# Side-chain replacements in a nanobody against a MazF family regulator

A binder at this site must cover nonpolar side chains that lie among arginines, lysines and backbone groups, all of which give up water when buried. The surface is built from strands and loops of a MazF family transcriptional regulator from Nitrospirota, and the binder is a 122-residue nanobody. Every complex described here is modelled, and every binding outcome is a prediction rather than a measurement.

Target sequence: MTSYDRGDVVLATLPFSGLTGIKQRPAVVVSAPHPSVDLLLLPPTSKLEHLQLGEFALADWKAAGLLFPSAIKRGLFTLDSARINRRFGRLTTADQEGLNRALRLWLGL

Starting nanobody: QVQLQESGGGLVQAGGSLRLSCAVSGSTSNIEVLDWYRQAPGKQRELVASLLSGGSTYYADSVKGRFTITRDNAKNTVYLQMNSLKPEDTAVYYCHALEMLSDGIIVTISYWGQGTQVTVSS

The two are predicted to dock like this:
Amino acid sequence: MTSYDRGDVVLATLPFSGLTGIKQRPAVVVSAPHPSVDLLLLPPTSKLEHLQLGEFALADWKAAGLLFPSAIKRGLFTLDSARINRRFGRLTTADQEGLNRALRLWLGL
Amino acid sequence: QVQLQESGGGLVQAGGSLRLSCAVSGSTSNIEVLDWYRQAPGKQRELVASLLSGGSTYYADSVKGRFTITRDNAKNTVYLQMNSLKPEDTAVYYCHALEMLSDGIIVTISYWGQGTQVTVSS
């Protein structure tokens, strides 16, 4: 089966506007490969204003496969890998470093 | 809001070539990905080729070097040039578009064409 690495940008089936709205959304894989099928994901947002502690705009959203300037904000999801449609991008090394800093701050590491 | 119409399928001998076309109409400004998929009898639909809005392309290993995805922006048409065709390429080929929308969060919507049959005889 397909393995997803930290920093991959995937198309995932996630809740939208509560539990009744389900849409496919881009999401960044933030978990390391694990025998469990569950992934930890951060969906990027096009809302770039008022970035809070740890939140950052992607330097290269096009490498991530996104159509819009995008930011990583707090909003971690756990998802079964079976709900991943496909990989279509990957964060650059610089943006992965930004992600690492954000995760350390948000998780108290 | 996006309509896709495939054409160009048919019967071709092994080693031959075929060019599939997909006319894209409707609200096309937010399309991030244009793809070709194929589905052989008894198999799952598989991604064959992708063209991202930034120009990056992807090809399945089974078609790499033989198939080429291109876009004619003036005609709003996506092409799949298929060279050195093999009987294993026999399938229904589907055009697919992924619209990427932003309303505070980023979401996508898939659109599919009706498919066009490609049959490669040995």

Numbering runs sequentially along each chain and follows no antibody scheme. Replacements are always in the nanobody. Each mutant is made from, and compared with, the template, meaning the leading design at that point.

## Around target Gln24, Arg86 and Arg87

The first mutant is Thr108→Tyr in CDR3. The threonine lies against target Leu11, pairs backbone to backbone with target Gln24 and also hydrogen-bonds to that residue's backbone. Per the model, the replacement probably lowers affinity. No reliable binding arrangement emerges, perhaps because a ring is too large for a position so close to the target strand.

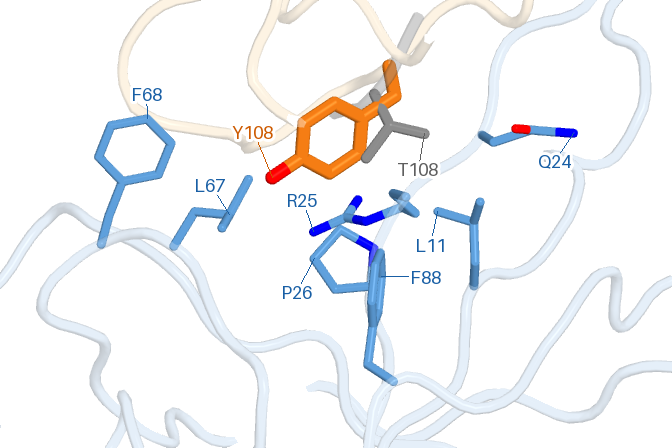
Thr108→Tyr near target Leu11, Gln24 and Pro26, with the old side chain gray, the new one orange and target residues blue. Each close-up shows one of several predicted models, with close polar atoms joined by dashes; only those that persist from model to model count as bonds in the text.

Asp35→His + Ser50→Asp alters two partners of target Arg86: Asp35 in CDR1 forms a salt bridge with it, and Ser50 in CDR2 a hydrogen bond. According to the structural model, the pair decreases binding, and the complex is poorly defined. An acid at 50 apparently cannot stand in for the original arrangement, although the two effects are not separated.

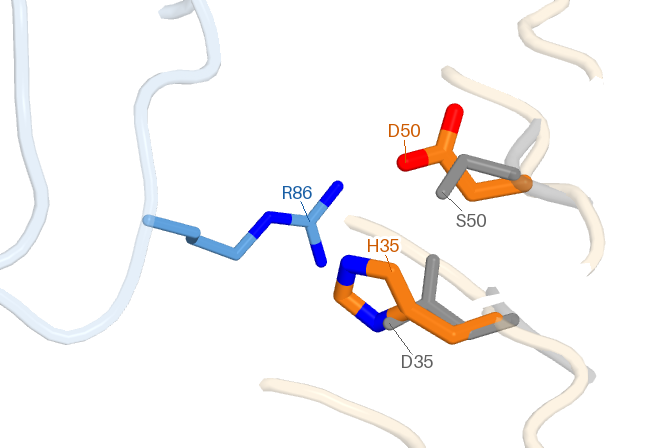
Asp35→His + Ser50→Asp beside target Arg86, with the mutant laid onto the template's pose.

Asp35→Lys reverses the charge of the side chain bridging to target Arg86. Versus the template, it is predicted to bind far worse. The model cannot place this mutant with confidence, plausibly because attraction to the arginine has become repulsion.

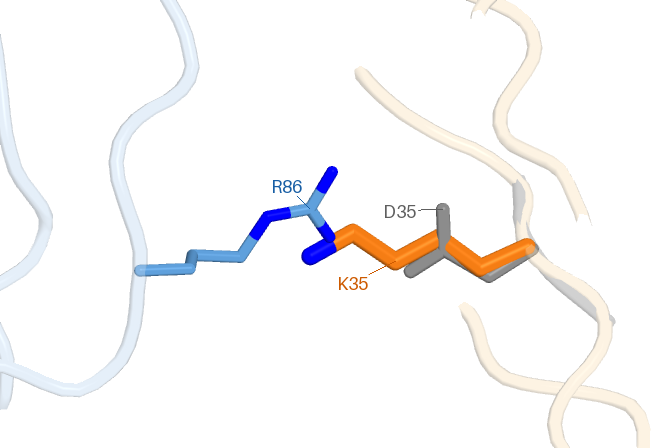
Asp35→Lys beside target Arg86, superposed on the template's pose.

Tyr58→Glu replaces a CDR2 residue with no persistent target contact. Per the model, it probably boosts affinity, and the mutant becomes the template. Glu58 only grazes target Arg87, while the nanobody's Glu32 gains contact with target Phe88. Added negative charge may suit the neighbouring arginines, though no new salt bridge appears.

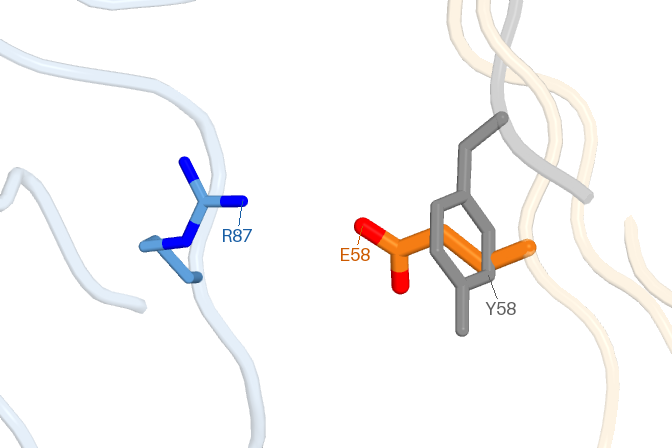
Tyr58→Glu near target Arg87.

## CDR1 and CDR3

Glu32→Phe + Ser102→Ala changes both loops. Glu32 rests against target Leu67 and Phe88, while Ser102 hydrogen-bonds to target Ser46 and touches target Phe68. According to the structural model, the pair greatly increases binding, and both replacements are carried forward. Phe32 keeps the old contacts and reaches target Leu11; Ala102 loses the hydrogen bond but stays against Phe68. A ring should suit this nonpolar patch better than a carboxylate, but neither replacement is tested alone.

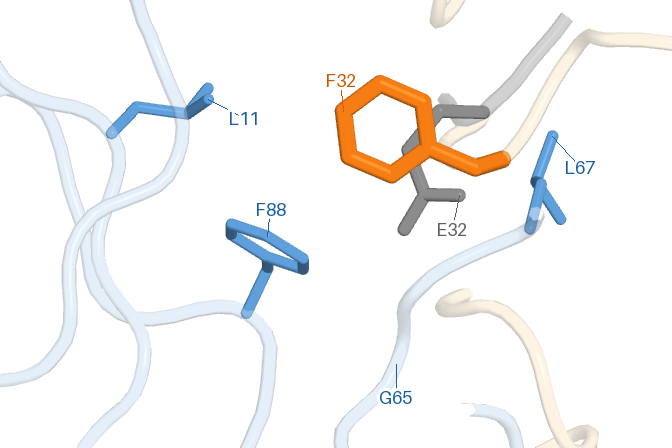
Glu32→Phe among target Leu11, Gly65, Leu67 and Phe88.

The next mutant is Phe32→Ile + Gly104→Tyr + Thr108→His. Phe32 covers the patch just described, the Gly104 backbone hydrogen-bonds to target Thr45 and Ser46, and Thr108 contacts target Leu11, Gln24 and Pro26. Versus the template, predicted binding is far worse. No dependable pose is found. New bulk at 104 or 108 could disturb backbone bonding, and isoleucine may cover the patch less well.

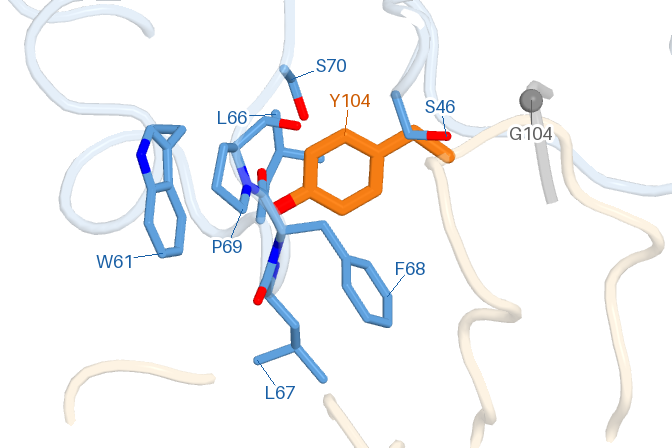
Gly104→Tyr near target Ser46, Phe68 and Ser70, with the mutant overlaid on the template's pose.

In Val33→Leu + Asp35→Ser + Ile105→Val, the original valine brushes target Arg86 and Phe88, the aspartate bridges to Arg86, and the isoleucine lies on target Phe16 and Arg25. Per the model, the combination probably lowers affinity. Leu33 settles against Arg86 and Val105 keeps both partners, but Ser35 hardly reaches the arginine. The lost salt bridge is the likeliest cause.

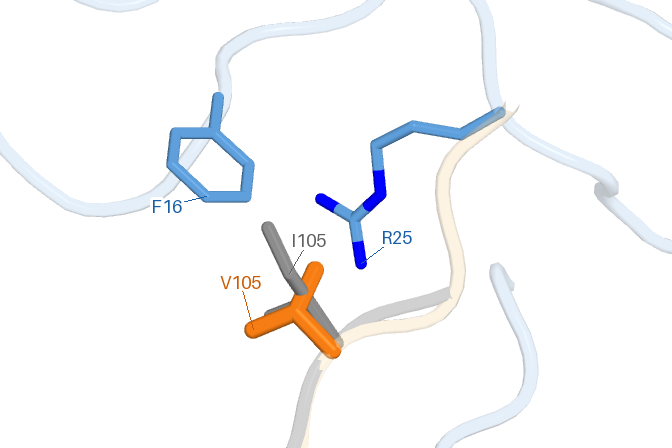
Ile105→Val beside target Phe16 and Arg25.

Thr108→Trp changes the residue held against target Leu11, Gln24 and Pro26. According to the structural model, it sharply decreases binding, leaving the nanobody's placement uncertain. Together with the tyrosine mutant, this suggests little room for a large ring where the backbones pair.

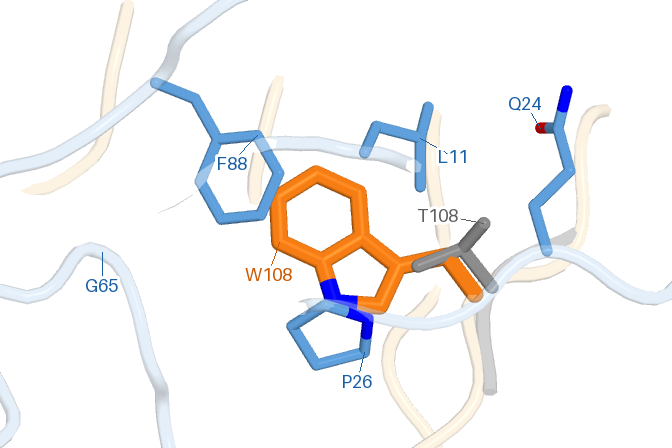
Thr108→Trp with target Leu11, Gln24, Pro26, Gly65 and Phe88.

Phe32→Asn + Met100→Phe + Leu101→Arg follows. Phe32 contacts target Leu11, Leu67 and Phe88; Met100 nestles among target Leu66, Leu67, Phe68 and Phe88; Leu101 skims Phe68. Versus the template, the mutant is expected to bind far worse. Asn32 hydrogen-bonds to the backbone of target Gly65 and retains Leu67, but loses Leu11 and Phe88. Phe100 adds target Pro26, and Arg101 remains marginal. Reduced nonpolar cover at 32 or a poorly fitting ring at 100 may outweigh the new contacts.

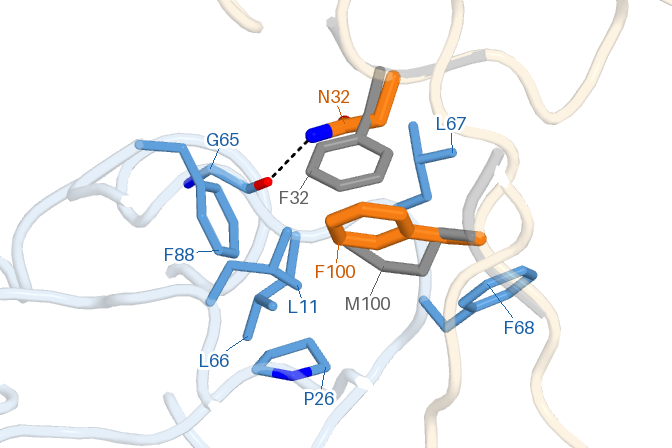
Phe32→Asn and Met100→Phe around target Gly65, Leu67, Phe68 and Phe88.

## CDR2 and the paired backbone

Ser50→Arg replaces the serine that hydrogen-bonds to target Arg86. Per the model, it probably lowers affinity by a wide margin. Arg50 presses against Arg86, putting like charges close together, so repulsion and the lost hydrogen bond are the probable reasons.

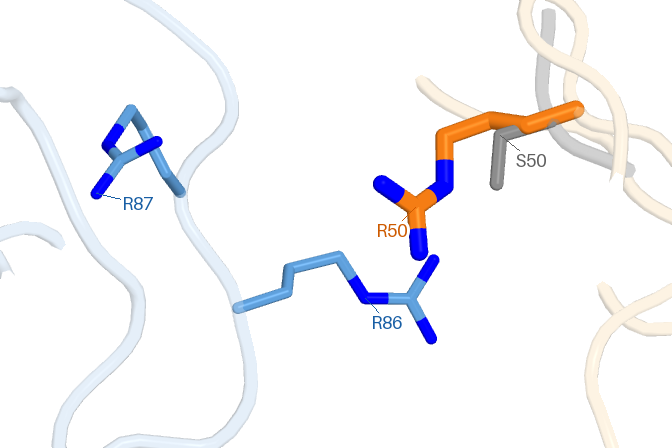
Ser50→Arg beside target Arg86 and Arg87.

Ser53→Val + Thr108→Val exchanges hydroxyl-bearing residues for nonpolar ones. Ser53 hydrogen-bonds to the backbone of target Gly65, and Thr108 to that of target Gln24. According to the structural model, binding is essentially unaffected, and the template stays. Val53 rests on Gly65, while Val108 preserves the backbone pairing and fits against target Leu11, Gln24 and Pro26. Nonpolar contact seems able to compensate for the hydroxyls.

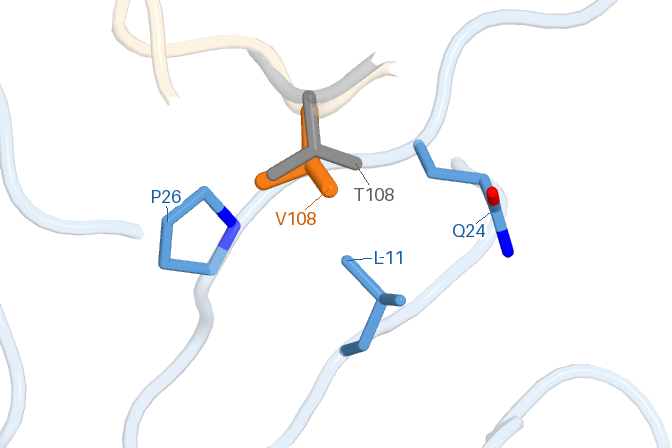
Thr108→Val with target Leu11, Gln24 and Pro26.

The next combination is Val33→Ile + Leu52→Tyr + Thr108→Val. Val33 makes light contact with target Arg86 and Phe88, Leu52 leans on Phe88, and Thr108 pairs with target Gln24. Versus the template, it is predicted to bind better, and all three replacements are kept. Ile33 sits firmly against Arg86, Tyr52 stays on Phe88, and Val108 behaves as before. Since the previous Val108 mutant is neutral, fuller packing at 33 or 52 may supply the gain, but neither is isolated.

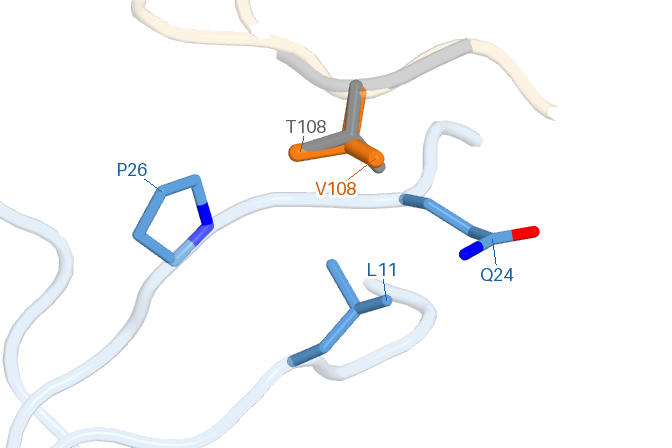
Thr108→Val, here from the triple mutant, beside target Leu11, Gln24 and Pro26.

In Phe32→Ile + Met100→Phe + Ile106→Gln, the phenylalanine starts against target Leu67 and Phe88, the methionine against target Leu66 to Phe68 and Phe88, and the isoleucine against target Pro26, Thr45 and Ser46. Per the model, affinity probably falls steeply. The mutant has no well-determined pose, and any of these changes in shape or polarity could be responsible.

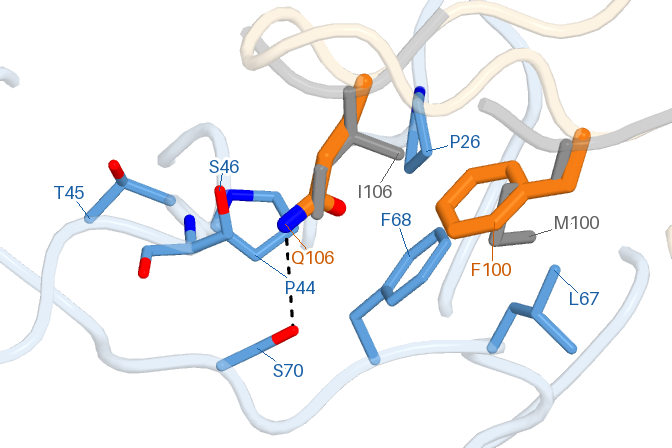
Met100→Phe and Ile106→Gln near target Pro26, Thr45, Leu67 and Phe68.

Gly54→Asp + Ile109→Val changes residues that make no lasting contact with the target. According to the structural model, binding is about the same, and neither is retained. The new side chains also stay clear of the target, which probably explains the indifference.

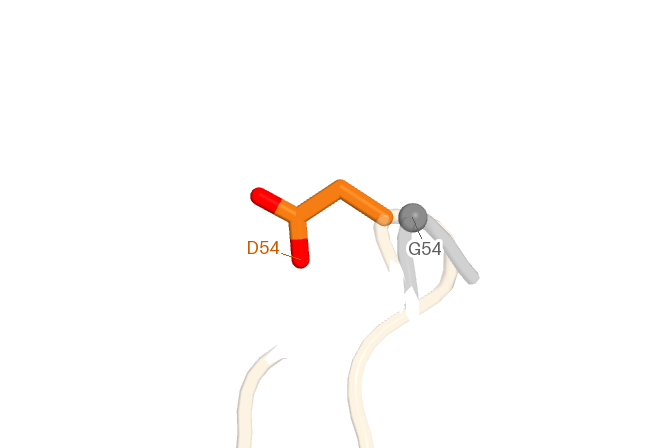
Gly54→Asp, with no target residue near enough to be drawn.

## Around target Phe88 and Pro26

Ile33→Thr + Tyr52→Lys + Gly104→Phe replaces residues lying on target Arg86, lying on target Phe88 and grazing target Thr45 and Lys47, respectively. Versus the template, computed binding is far worse. Thr33 scarcely meets Arg86, Lys52 trades ring contact for a hydrogen bond to the Phe88 backbone, and Phe104 remains peripheral. The nanobody's Ser50 also loses its bond to Arg86, and its Val108 loses target Pro26. Looser packing and added positive charge near the arginines may both contribute.

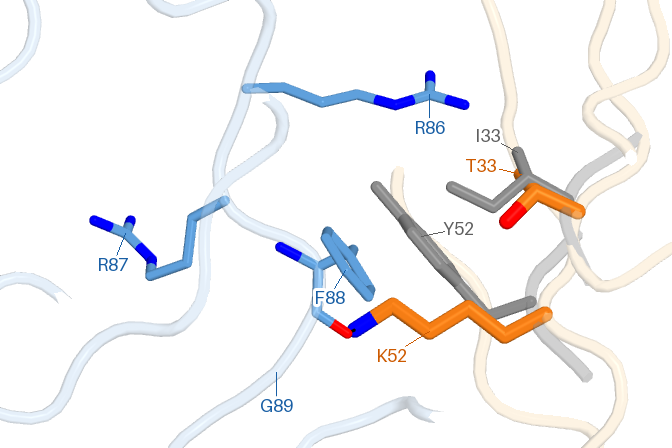
Ile33→Thr and Tyr52→Lys beside target Arg86, Arg87, Phe88 and Gly89.

Ser53→Val + Gly54→Asp alters a serine that now only brushes target Leu67 and a glycine with no steady partner. Per the model, it probably does not alter affinity, so the template is unchanged. Val53 rests on Leu67, Asp54 remains out of contact, and the nanobody's Ile33 picks up target Phe88. The added contacts bring no evident benefit.

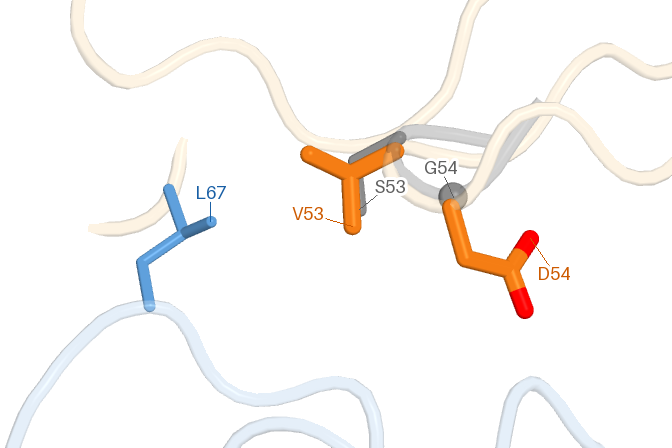
Ser53→Val + Gly54→Asp near target Leu67.

Asp35→Lys + Val107→Ala changes the salt-bridge partner of target Arg86 and a valine lying against target Lys23. According to the structural model, the pair strongly decreases binding, and no trustworthy complex results. Lys35 alone is similarly damaging in an earlier template, so the part played by Ala107 is unknown.

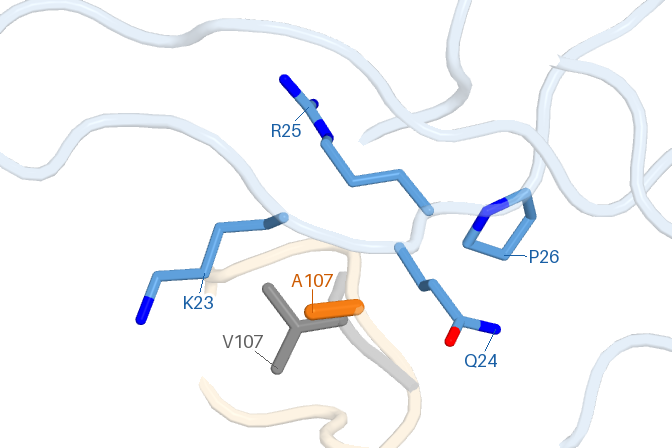
Val107→Ala beside target Lys23 to Pro26, with the mutant placed on the template's pose.

Ile33→Ser + Met100→Phe replaces the isoleucine on target Arg86 and the methionine among target Leu66, Leu67, Phe68 and Phe88. Versus the template, it is predicted to bind far worse, with no settled orientation. Serine offers less packing surface, and a rigid ring may fit less readily than flexible methionine. Every Phe100 mutant fares badly, though each carries other replacements.

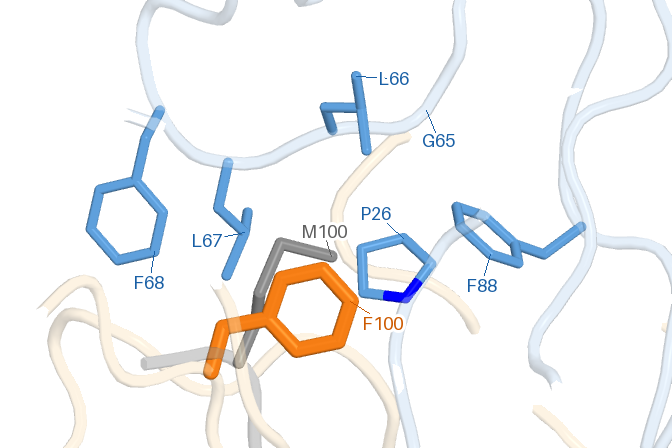
Met100→Phe among target Pro26, Leu66, Leu67, Phe68 and Phe88.

In Tyr52→Glu + Ile106→Thr, the tyrosine starts on target Phe88 and the isoleucine on target Pro26, Thr45 and Ser46. Per the model, the pair probably lowers affinity. Glu52 makes only glancing contact with Phe88, and Thr106 keeps only Pro26. New hydrogen bonds, from the nanobody's Tyr37 to target Arg86 and its Ser110 to target Gln24, apparently do not repay the lost packing.

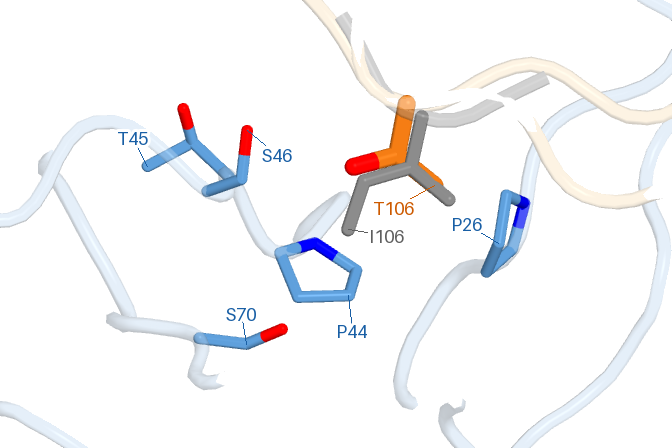
Ile106→Thr near target Pro26, Pro44, Thr45, Ser46 and Ser70.

## The final interface

The best design carries Glu32→Phe + Val33→Ile + Leu52→Tyr + Tyr58→Glu + Ser102→Ala + Thr108→Val. It is predicted to bind far better than the starting nanobody, and its interface is modelled with confidence.

Final nanobody: QVQLQESGGGLVQAGGSLRLSCAVSGSTSNIFILDWYRQAPGKQRELVASLYSGGSTEYADSVKGRFTITRDNAKNTVYLQMNSLKPEDTAVYYCHALEMLADGIIVVISYWGQGTQVTVSS

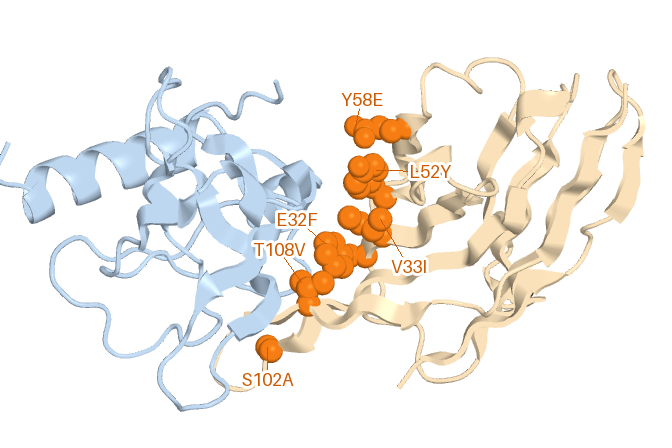
The whole final complex, with the target pale blue, the nanobody pale orange and side chains that differ from the start as orange spheres.

The predictions favor an acid at nanobody position 35 and serine at 50 to engage target Arg86, with isoleucine at 33 alongside and glutamate at 58 near target Arg87. They favor nonpolar cover for the target's Leu66–Phe68 loop and Phe88, supplied by Phe32, Tyr52, Met100 and Ala102, although the evidence for these comes from combined replacements.

In CDR3, position 108 suits a compact, branched residue, valine or threonine, that preserves backbone pairing with target Gln24. Aliphatic side chains complete the interface: Leu98 on target Leu11, Ile105 on target Phe16 and Arg25, Ile106 on target Pro26, Thr45 and Ser46, and Val107 on target Lys23. Positions 53, 54 and 109 appear tolerant of the replacements tried.

The predictions most clearly disfavor positive charge at 35 or 50 and large rings at 108. With less certainty, they also count against rings at 100 or 104, isoleucine at 32, and polar or charged replacements for the residues that provide packing at 32, 33, 52 and 106.